Questions on a nanobody and a ketosteroid isomerase-related protein

The target is the ketosteroid isomerase-related protein from Comamonadaceae: MLPTKEIGRATARRFEAYESGDLARILDIYTDDAVYWDTKAGKGIKGKADLTRHFADFFGRFHTRFAVLEEHRLEGQDAAIVLWQCAVRRRMPDGALGEQIVMQRGMNLCALRGDRVCRDESYMDLASLEALFESAAA
The binder is a nanobody, numbered straight along its chain, and its starting sequence is: QVQLVESGGGLVQPRGSLRLSCAASGFDAYFGEFSWYRQAPGKEREMVSTIRVSFGSTNYSDSVKGRFTISRDNAKNTVYLHMNSLKPEDTAVYYCNADTLEGSPWGQGTQVTVSS

Co-folded model of the target and the binder:
């Protein structure tokens, strides 16, 4: 069972990777067999190929900046629940960031194997992101 | 708006220690990446250390690694630079900068002088 300090470092590494938008860095925080869930991915996203497509799509369109509000360690497990806020901006075609910020609030349950995430369950406010999707309903 | 106030500079002997403080105000500071920069007379301002206050992730220039430590106290909205093993080459005005959602303000600076 990992020490609490190592779980906290893994959390910091994960959010730092997301903020970087660097796909290789983001993928490196997960095990090869990791399963990712969010409120849109009903059966989960499994394996590096599918995770790569998911994260490339999201971080290619959006820039994220996080505030970690709370981290709760699960007793007897190498896992934590993290409550967070995220400032989301659109990446414009010219490479600049859009001026509109959508504030998203959410949480993740992440389980670790070694220093990598093997299970990531995201619970997020997807309705607030719709303001950035020009044609989401059309 | 984030506002920054540095303190803790002064005159110190070689191999001495100082702690600089950067007190931040503004709710947006929680999203911030805070940095210490320094500028010696006749030189360009250079990065010393950074901290992502929400996560605690840190970075250091090669010239200060192992001697300086950046830290935070989120309850006080304050970032610290703990400077040990000070050298005359560390003499400079030290500036706090925050890269936040609403801008990247600078503090006014605090003088650190290491006597030779």
Every structure and every binding outcome here is computed from modelled complexes of the two proteins, not measured.

Up, down, or flat: where does binding go after S to T at position 57, in the binder's second CDR loop?

Prediction: Up, plainly. The starting S57 only grazes the target's A12 and E16. T57 makes a hydrogen bond to E16 and rests against it, while nearby F55 gives up its contact with A12. Serine and threonine both carry a hydroxyl, so the likely difference is threonine's extra methyl group, which gives more surface to hold. This candidate becomes the working design.

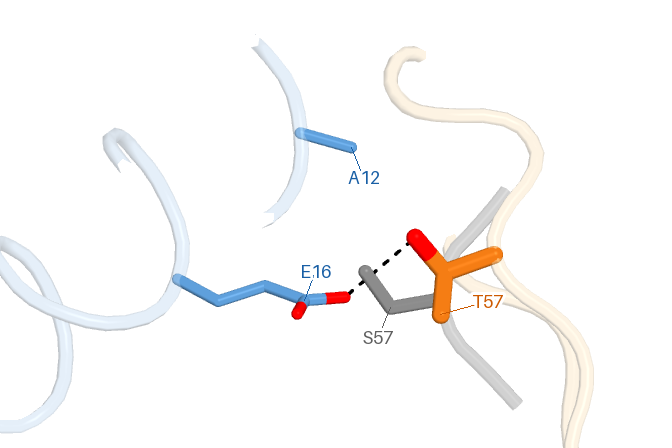
S to T at position 57, with the old side chain in gray, the new one in orange and the target's A12 and E16 in blue. Each close-up shows one of several predicted models, with close polar atoms joined by dashes; only those that persist from model to model count as bonds in the text.

Is the effect of D to E at position 99, in the third CDR loop, on affinity positive, negative, or null?

Prediction: Negative. In the working design, D99 bonds to the target's R65 twice over: a hydrogen bond from its own backbone and a salt bridge from its side chain. E99 keeps the negative charge but is left with only a slight touch on R65. The likely reason is length: one extra carbon seems enough to spoil the fit. The working design keeps D99.

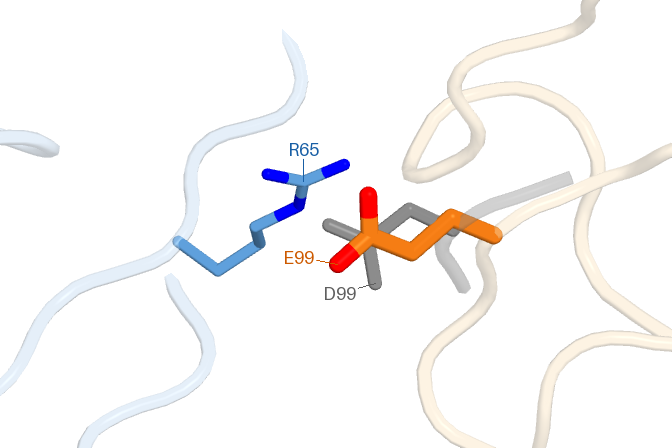
D to E at position 99, shown with the target's R65.

I hope you don't mind my asking, but do Y to M at position 30 and E to T at position 102, made together, reduce how well the binder holds onto the target?

Prediction: No, the hold becomes firmer. The contacts say little about why. Y30, in the first CDR loop, lightly brushes the target's A67; M30 lightly brushes F66, A67 and V68. Position 102, in the third loop, has no steady contact before or after. The two mutations arrive as a pair, so neither can claim the gain. Both go into the working design.

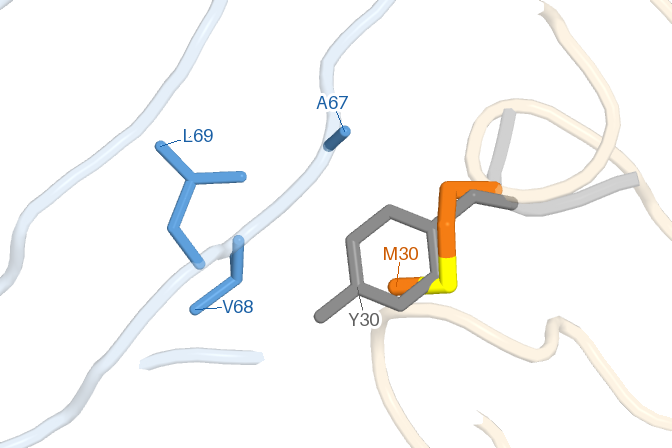
Y to M at position 30, shown with the target's A67, V68 and L69.

Does binding survive F to Y at position 31, in the first CDR loop, intact?

Prediction: No, it weakens. Yet the listed contacts are the same for both residues: a backbone hydrogen bond to the target's R65, and packing against R65, F66, A67, Q85 and M103. The contacts therefore don't explain the loss. What tyrosine adds is a polar hydroxyl, and it may sit poorly among largely greasy neighbours. F31 stays.

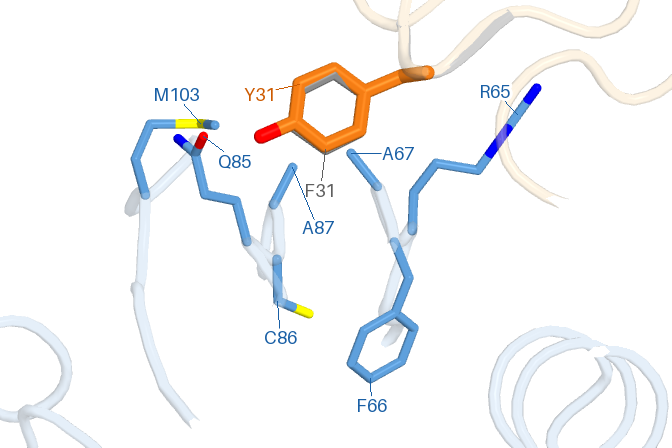
F to Y at position 31, shown with the target's R65, F66, A67, Q85, C86, A87 and M103.

Is the S to Y variant at position 54, in the second CDR loop, a stronger or weaker binder than the working design?

Prediction: Weaker, by a wide margin. S54 lies against the target's A67, and its side chain hydrogen-bonds to the backbone of V68. With Y54 the model no longer settles on a reliable placement, so there are no new contacts to read. Tyrosine is much larger than serine, and its bulky ring may not fit where serine sat. S54 stays.

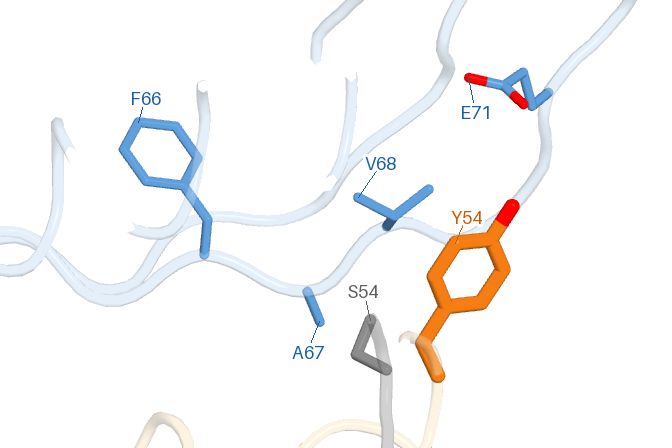
S to Y at position 54, shown with the target's F66, A67, V68 and E71.

Up, down, or flat: what happens to binding after R to K at position 52, also in the second loop?

Prediction: Down, and far down. R52 forms a salt bridge with the target's E19, and its side chain hydrogen-bonds to the backbone of F66, all while sitting near the like-charged R65. K52 is also positive, but the modelled complex loses its dependable arrangement. Charge alone seems not to be enough; arginine can offer more hydrogen bonds at once than lysine can. R52 stays.

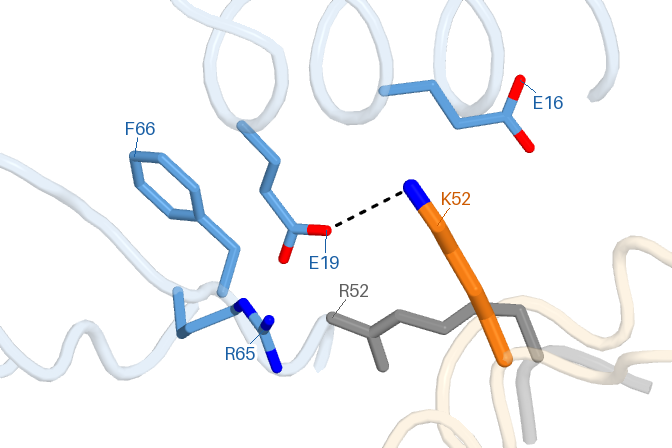
R to K at position 52, shown with the target's E16, E19, R65 and F66.

Is the effect of F to I at position 31 together with G to I at position 32 on affinity positive, negative, or null?

Prediction: Negative, and strongly so. F31 brings its broad set of contacts around R65, F66, A67, Q85 and M103 on the target, while G32 only skims R65. With both changed, no trustworthy pose remains. Isoleucine is greasy but has no aromatic ring, which may matter at 31; even so, this candidate cannot say which mutation does the harm. The working design is unchanged.

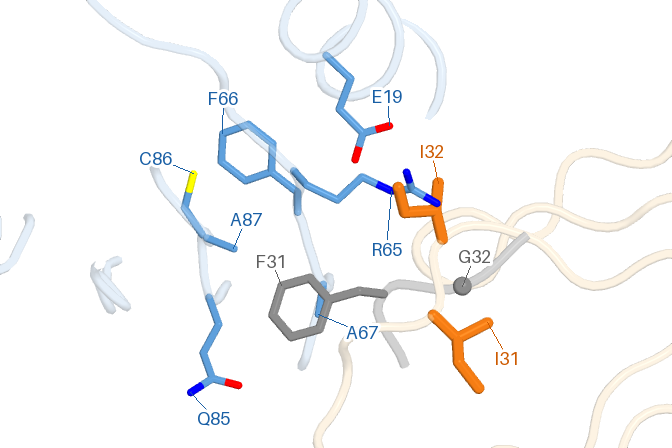
F to I at position 31 and G to I at position 32, laid onto the earlier design's pose, with the target's E19, R65, F66, A67, Q85, C86 and A87.

Does S to L at position 54 reduce how well the binder holds onto the target, if you don't mind the question?

Prediction: Yes, the hold is greatly reduced. S54 touches A67 and hydrogen-bonds to the backbone of V68, both on the target. Leucine's side chain cannot form a hydrogen bond at all, which is a plausible reason for the loss, and the model finds no placement it can stand behind. S54 stays.

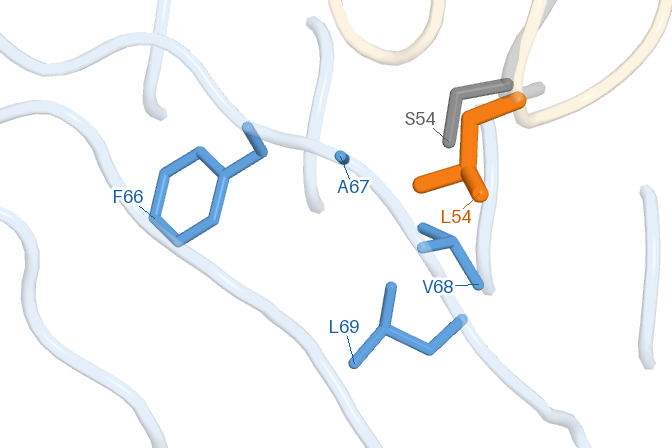
S to L at position 54, laid onto the earlier design's pose, with the target's F66, A67, V68 and L69.

Does binding survive S to R at position 54 intact?

Prediction: No, it weakens severely. Arginine, unlike leucine, can hydrogen-bond, so in principle it could replace serine's bond to the V68 backbone. The model nevertheless gives no dependable pose, and so no contacts that explain the result. Arginine's length and positive charge are both possible culprits. The working design keeps S54.

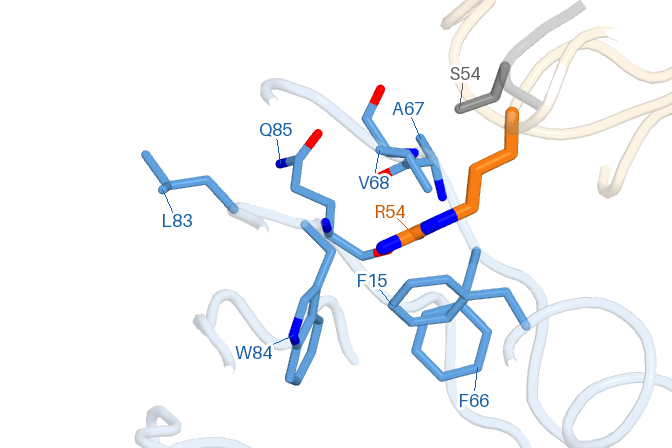
S to R at position 54, laid onto the earlier design's pose, with the target's F15, F66, A67, V68, L83, W84 and Q85.

Is the S to P variant at position 54 stronger or weaker than the working design?

Prediction: Weaker, by a large step. Proline's side chain has nothing to hydrogen-bond with, so the link from S54 to the backbone of the target's V68 cannot be remade. Its ring also stiffens the binder's own loop, but the missing bond is the simpler inference. Once more the modelled pose is unreliable, and S54 stays.

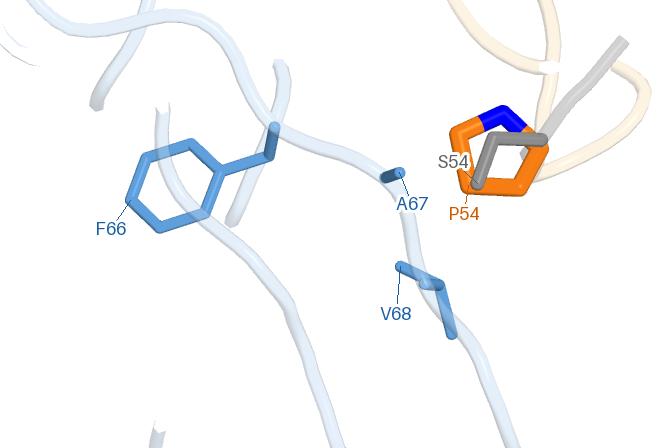
S to P at position 54, laid onto the earlier design's pose, with the target's F66, A67 and V68.

Up, down, or flat: binding after F to R at position 55, the next residue along?

Prediction: Down, steeply. F55 nestles against the target's A12, F15, E16, E19, F66 and V68, a mostly greasy patch with two acids at its edge. R55 might be expected to appeal to those acids, but the model finds no secure pose for it. Placing a charge where an aromatic ring was buried in greasy contacts is the probable cost. F55 stays.

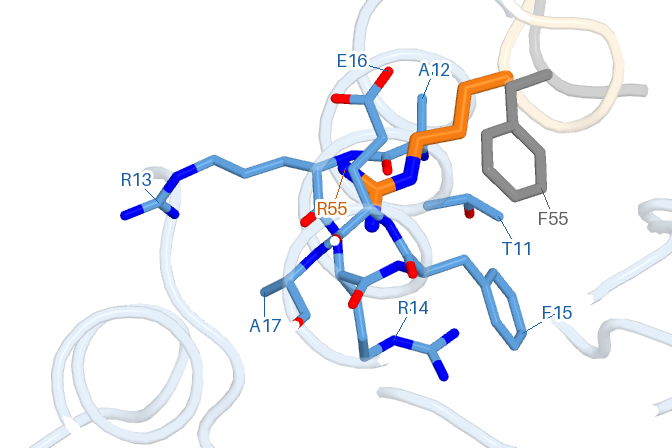
F to R at position 55, laid onto the earlier design's pose, with the target's T11, A12, R13, R14, F15, E16 and A17.

Is the effect of L to M at position 101, in the third loop, on affinity positive, negative, or null?

Prediction: Negative, though not drastically. L101 leans on the target's R65 and A87, and its backbone hydrogen-bonds to R89. M101 keeps that bond and the A87 contact, but trades R65 for M103. Both side chains are greasy; methionine's is more flexible, and pinning it down may cost something. L101 stays.

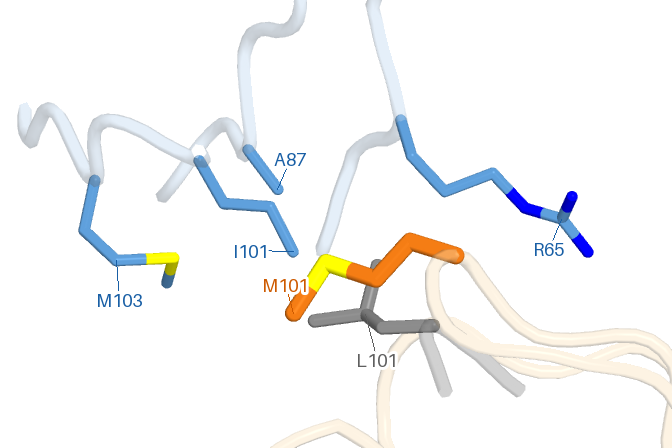
L to M at position 101, shown with the target's R65, A87, I101 and M103.

May I ask whether F to L at position 31 reduces how well the binder holds onto the target?

Prediction: Yes, the hold is sharply reduced. Leucine is greasy like phenylalanine but has no flat aromatic ring, and the confident arrangement of F31 over R65, F66, A67, Q85 and M103 is gone. The ring appears to matter here, not greasiness alone. F31 stays.

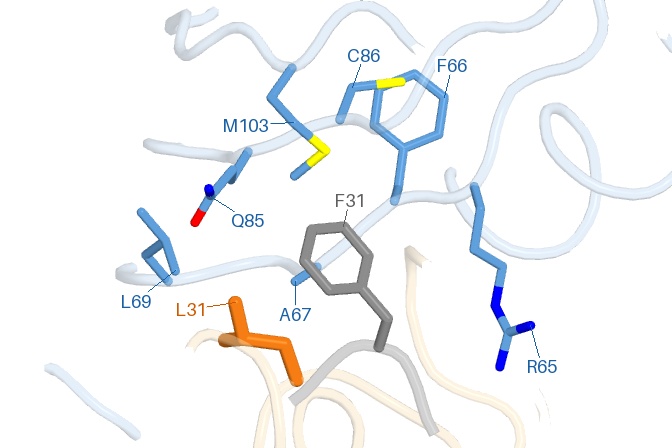
F to L at position 31, shown with the target's R65, F66, A67, L69, Q85, C86 and M103.

Does binding survive G to N at position 32 intact?

Prediction: No, it weakens dramatically. G32 has only a faint contact with the target's R65, so there is little direct interaction to lose. Glycine has no side chain, however, and the space or loop shape here may not tolerate one. The model offers no firm pose for N32, so this remains a guess. G32 stays.

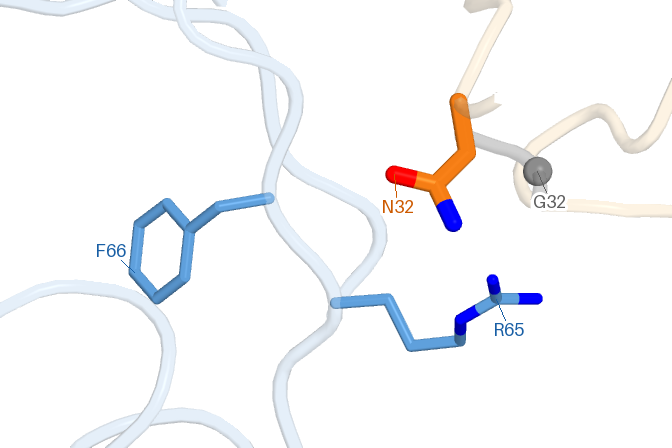
G to N at position 32, shown with the target's R65 and F66.

Is the F to I variant at position 31, this time on its own, a stronger or weaker binder than the working design?

Prediction: Weaker, and by a lot. This mutation appeared earlier beside G to I at position 32; alone, it is already enough to cost the model its reliable pose. Isoleucine, like leucine, lacks the aromatic ring, which again is the likeliest reason. F31 stays.

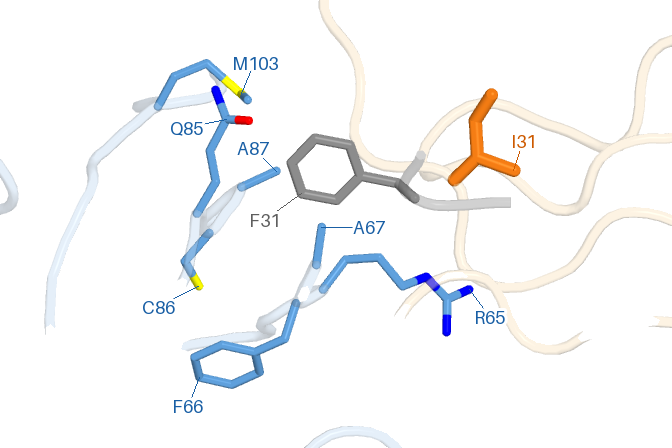
F to I at position 31, shown with the target's R65, F66, A67, Q85, C86, A87 and M103.

Up, down, or flat: binding after R to K at position 52 and S to R at position 54 together?

Prediction: Down, by a large amount. Each mutation has already been seen to do serious harm alone, and the pair does not rescue itself. R52's salt bridge to the target's E19 and S54's bond to the V68 backbone can no longer be relied on in the model. The positive charge at 54 does not stand in for the arginine missing at 52. The working design is unchanged.

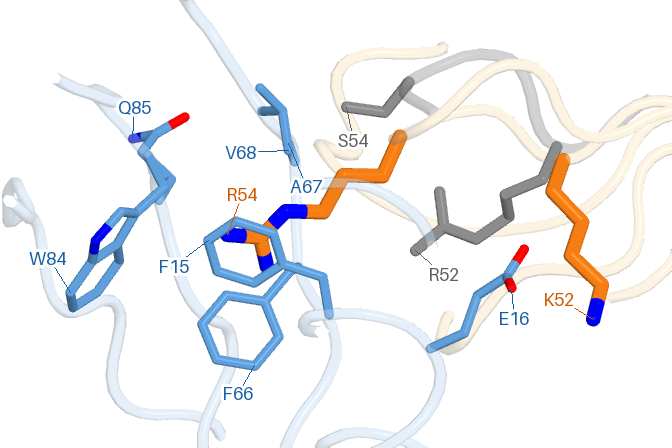
R to K at position 52 and S to R at position 54, laid onto the earlier design's pose, with the target's F15, E16, F66, A67, V68, W84 and Q85.

Is the effect of D to N at position 99 on affinity positive, negative, or null?

Prediction: Null, or close to it. In the current working design, D99 is listed with only its backbone hydrogen bond to the target's R65, and N99 keeps exactly that. Asparagine is nearly the same size as aspartate but uncharged, so in this pose the charge seems to count for little. With no gain to adopt, D99 stays.

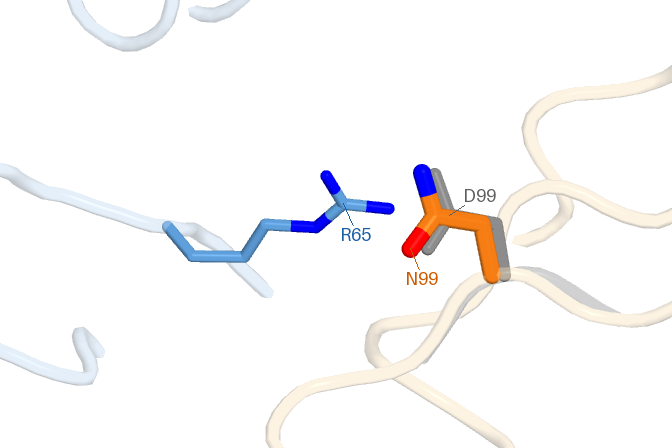
D to N at position 99, shown with the target's R65.

Does S to Q at position 54 reduce how well the binder holds onto the target?

Prediction: No, the hold becomes much firmer. Q54 keeps the side-chain hydrogen bond to the backbone of the target's V68 and now rests on V68 instead of A67. Glutamine is longer than serine yet still polar and uncharged, which may let it reach further without losing that bond. The whole pose also shifts: the binder's E33 gains a salt bridge with R65, F55 reaches I7, and D99 bonds to H63, while F31 loses its backbone bond to R65 and its packing on R65 and F66. The gain may owe as much to that shift as to Q54's own contacts. This candidate becomes the working design.

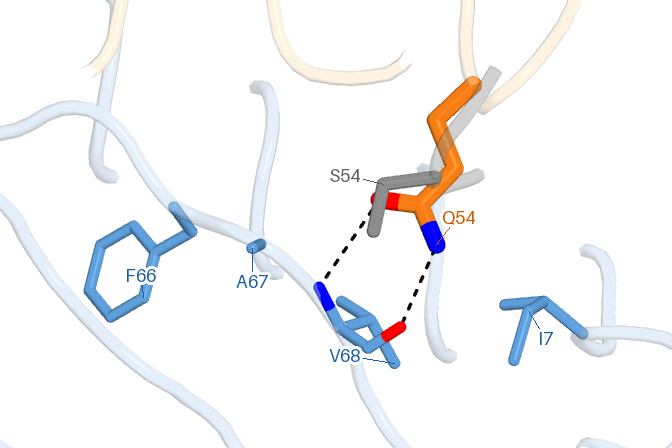
S to Q at position 54, shown with the target's I7, F66, A67 and V68.

That candidate is also the best overall, predicted to bind far better than the start. It carries T57, M30, T102 and Q54, and its sequence is: QVQLVESGGGLVQPRGSLRLSCAASGFDAMFGEFSWYRQAPGKEREMVSTIRVQFGTTNYSDSVKGRFTISRDNAKNTVYLHMNSLKPEDTAVYYCNADTLTGSPWGQGTQVTVSS

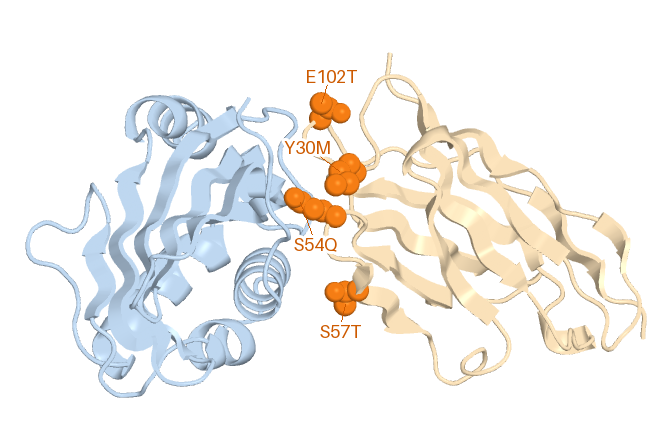
The whole final complex, with the target in pale blue, the binder in pale orange, and the side chains that differ from the start as orange spheres.

So what does this target want from a binder? The predictions favor a second CDR loop that does much of the work. Position 52 wants arginine, for the target's E19 and the backbone of F66; lysine is no substitute. Position 54 wants a polar, uncharged side chain that can bond to the V68 backbone: glutamine above serine, with tyrosine, leucine, arginine and proline to be avoided. Position 55 wants a greasy aromatic against I7, A12, F15 and V68, not a charge. Position 57 favors threonine over serine, beside E16.

In the first loop, keep phenylalanine at 31, since tyrosine is worse and leucine and isoleucine far worse, and keep glycine at 32. In the third, keep leucine at 101 over methionine, and avoid the longer glutamate at 99. Asparagine at 99 looks equal to aspartate, but it was tried before the pose shifted. In the final model D99 has salt bridges with R65 and R89, so its charge may matter more there.

Two doubts remain. M30 and T102 came together, so their separate worth is unknown. And every rejected mutation was judged in the earlier pose; F31 in particular now touches only A67, so its preferences deserve a fresh test.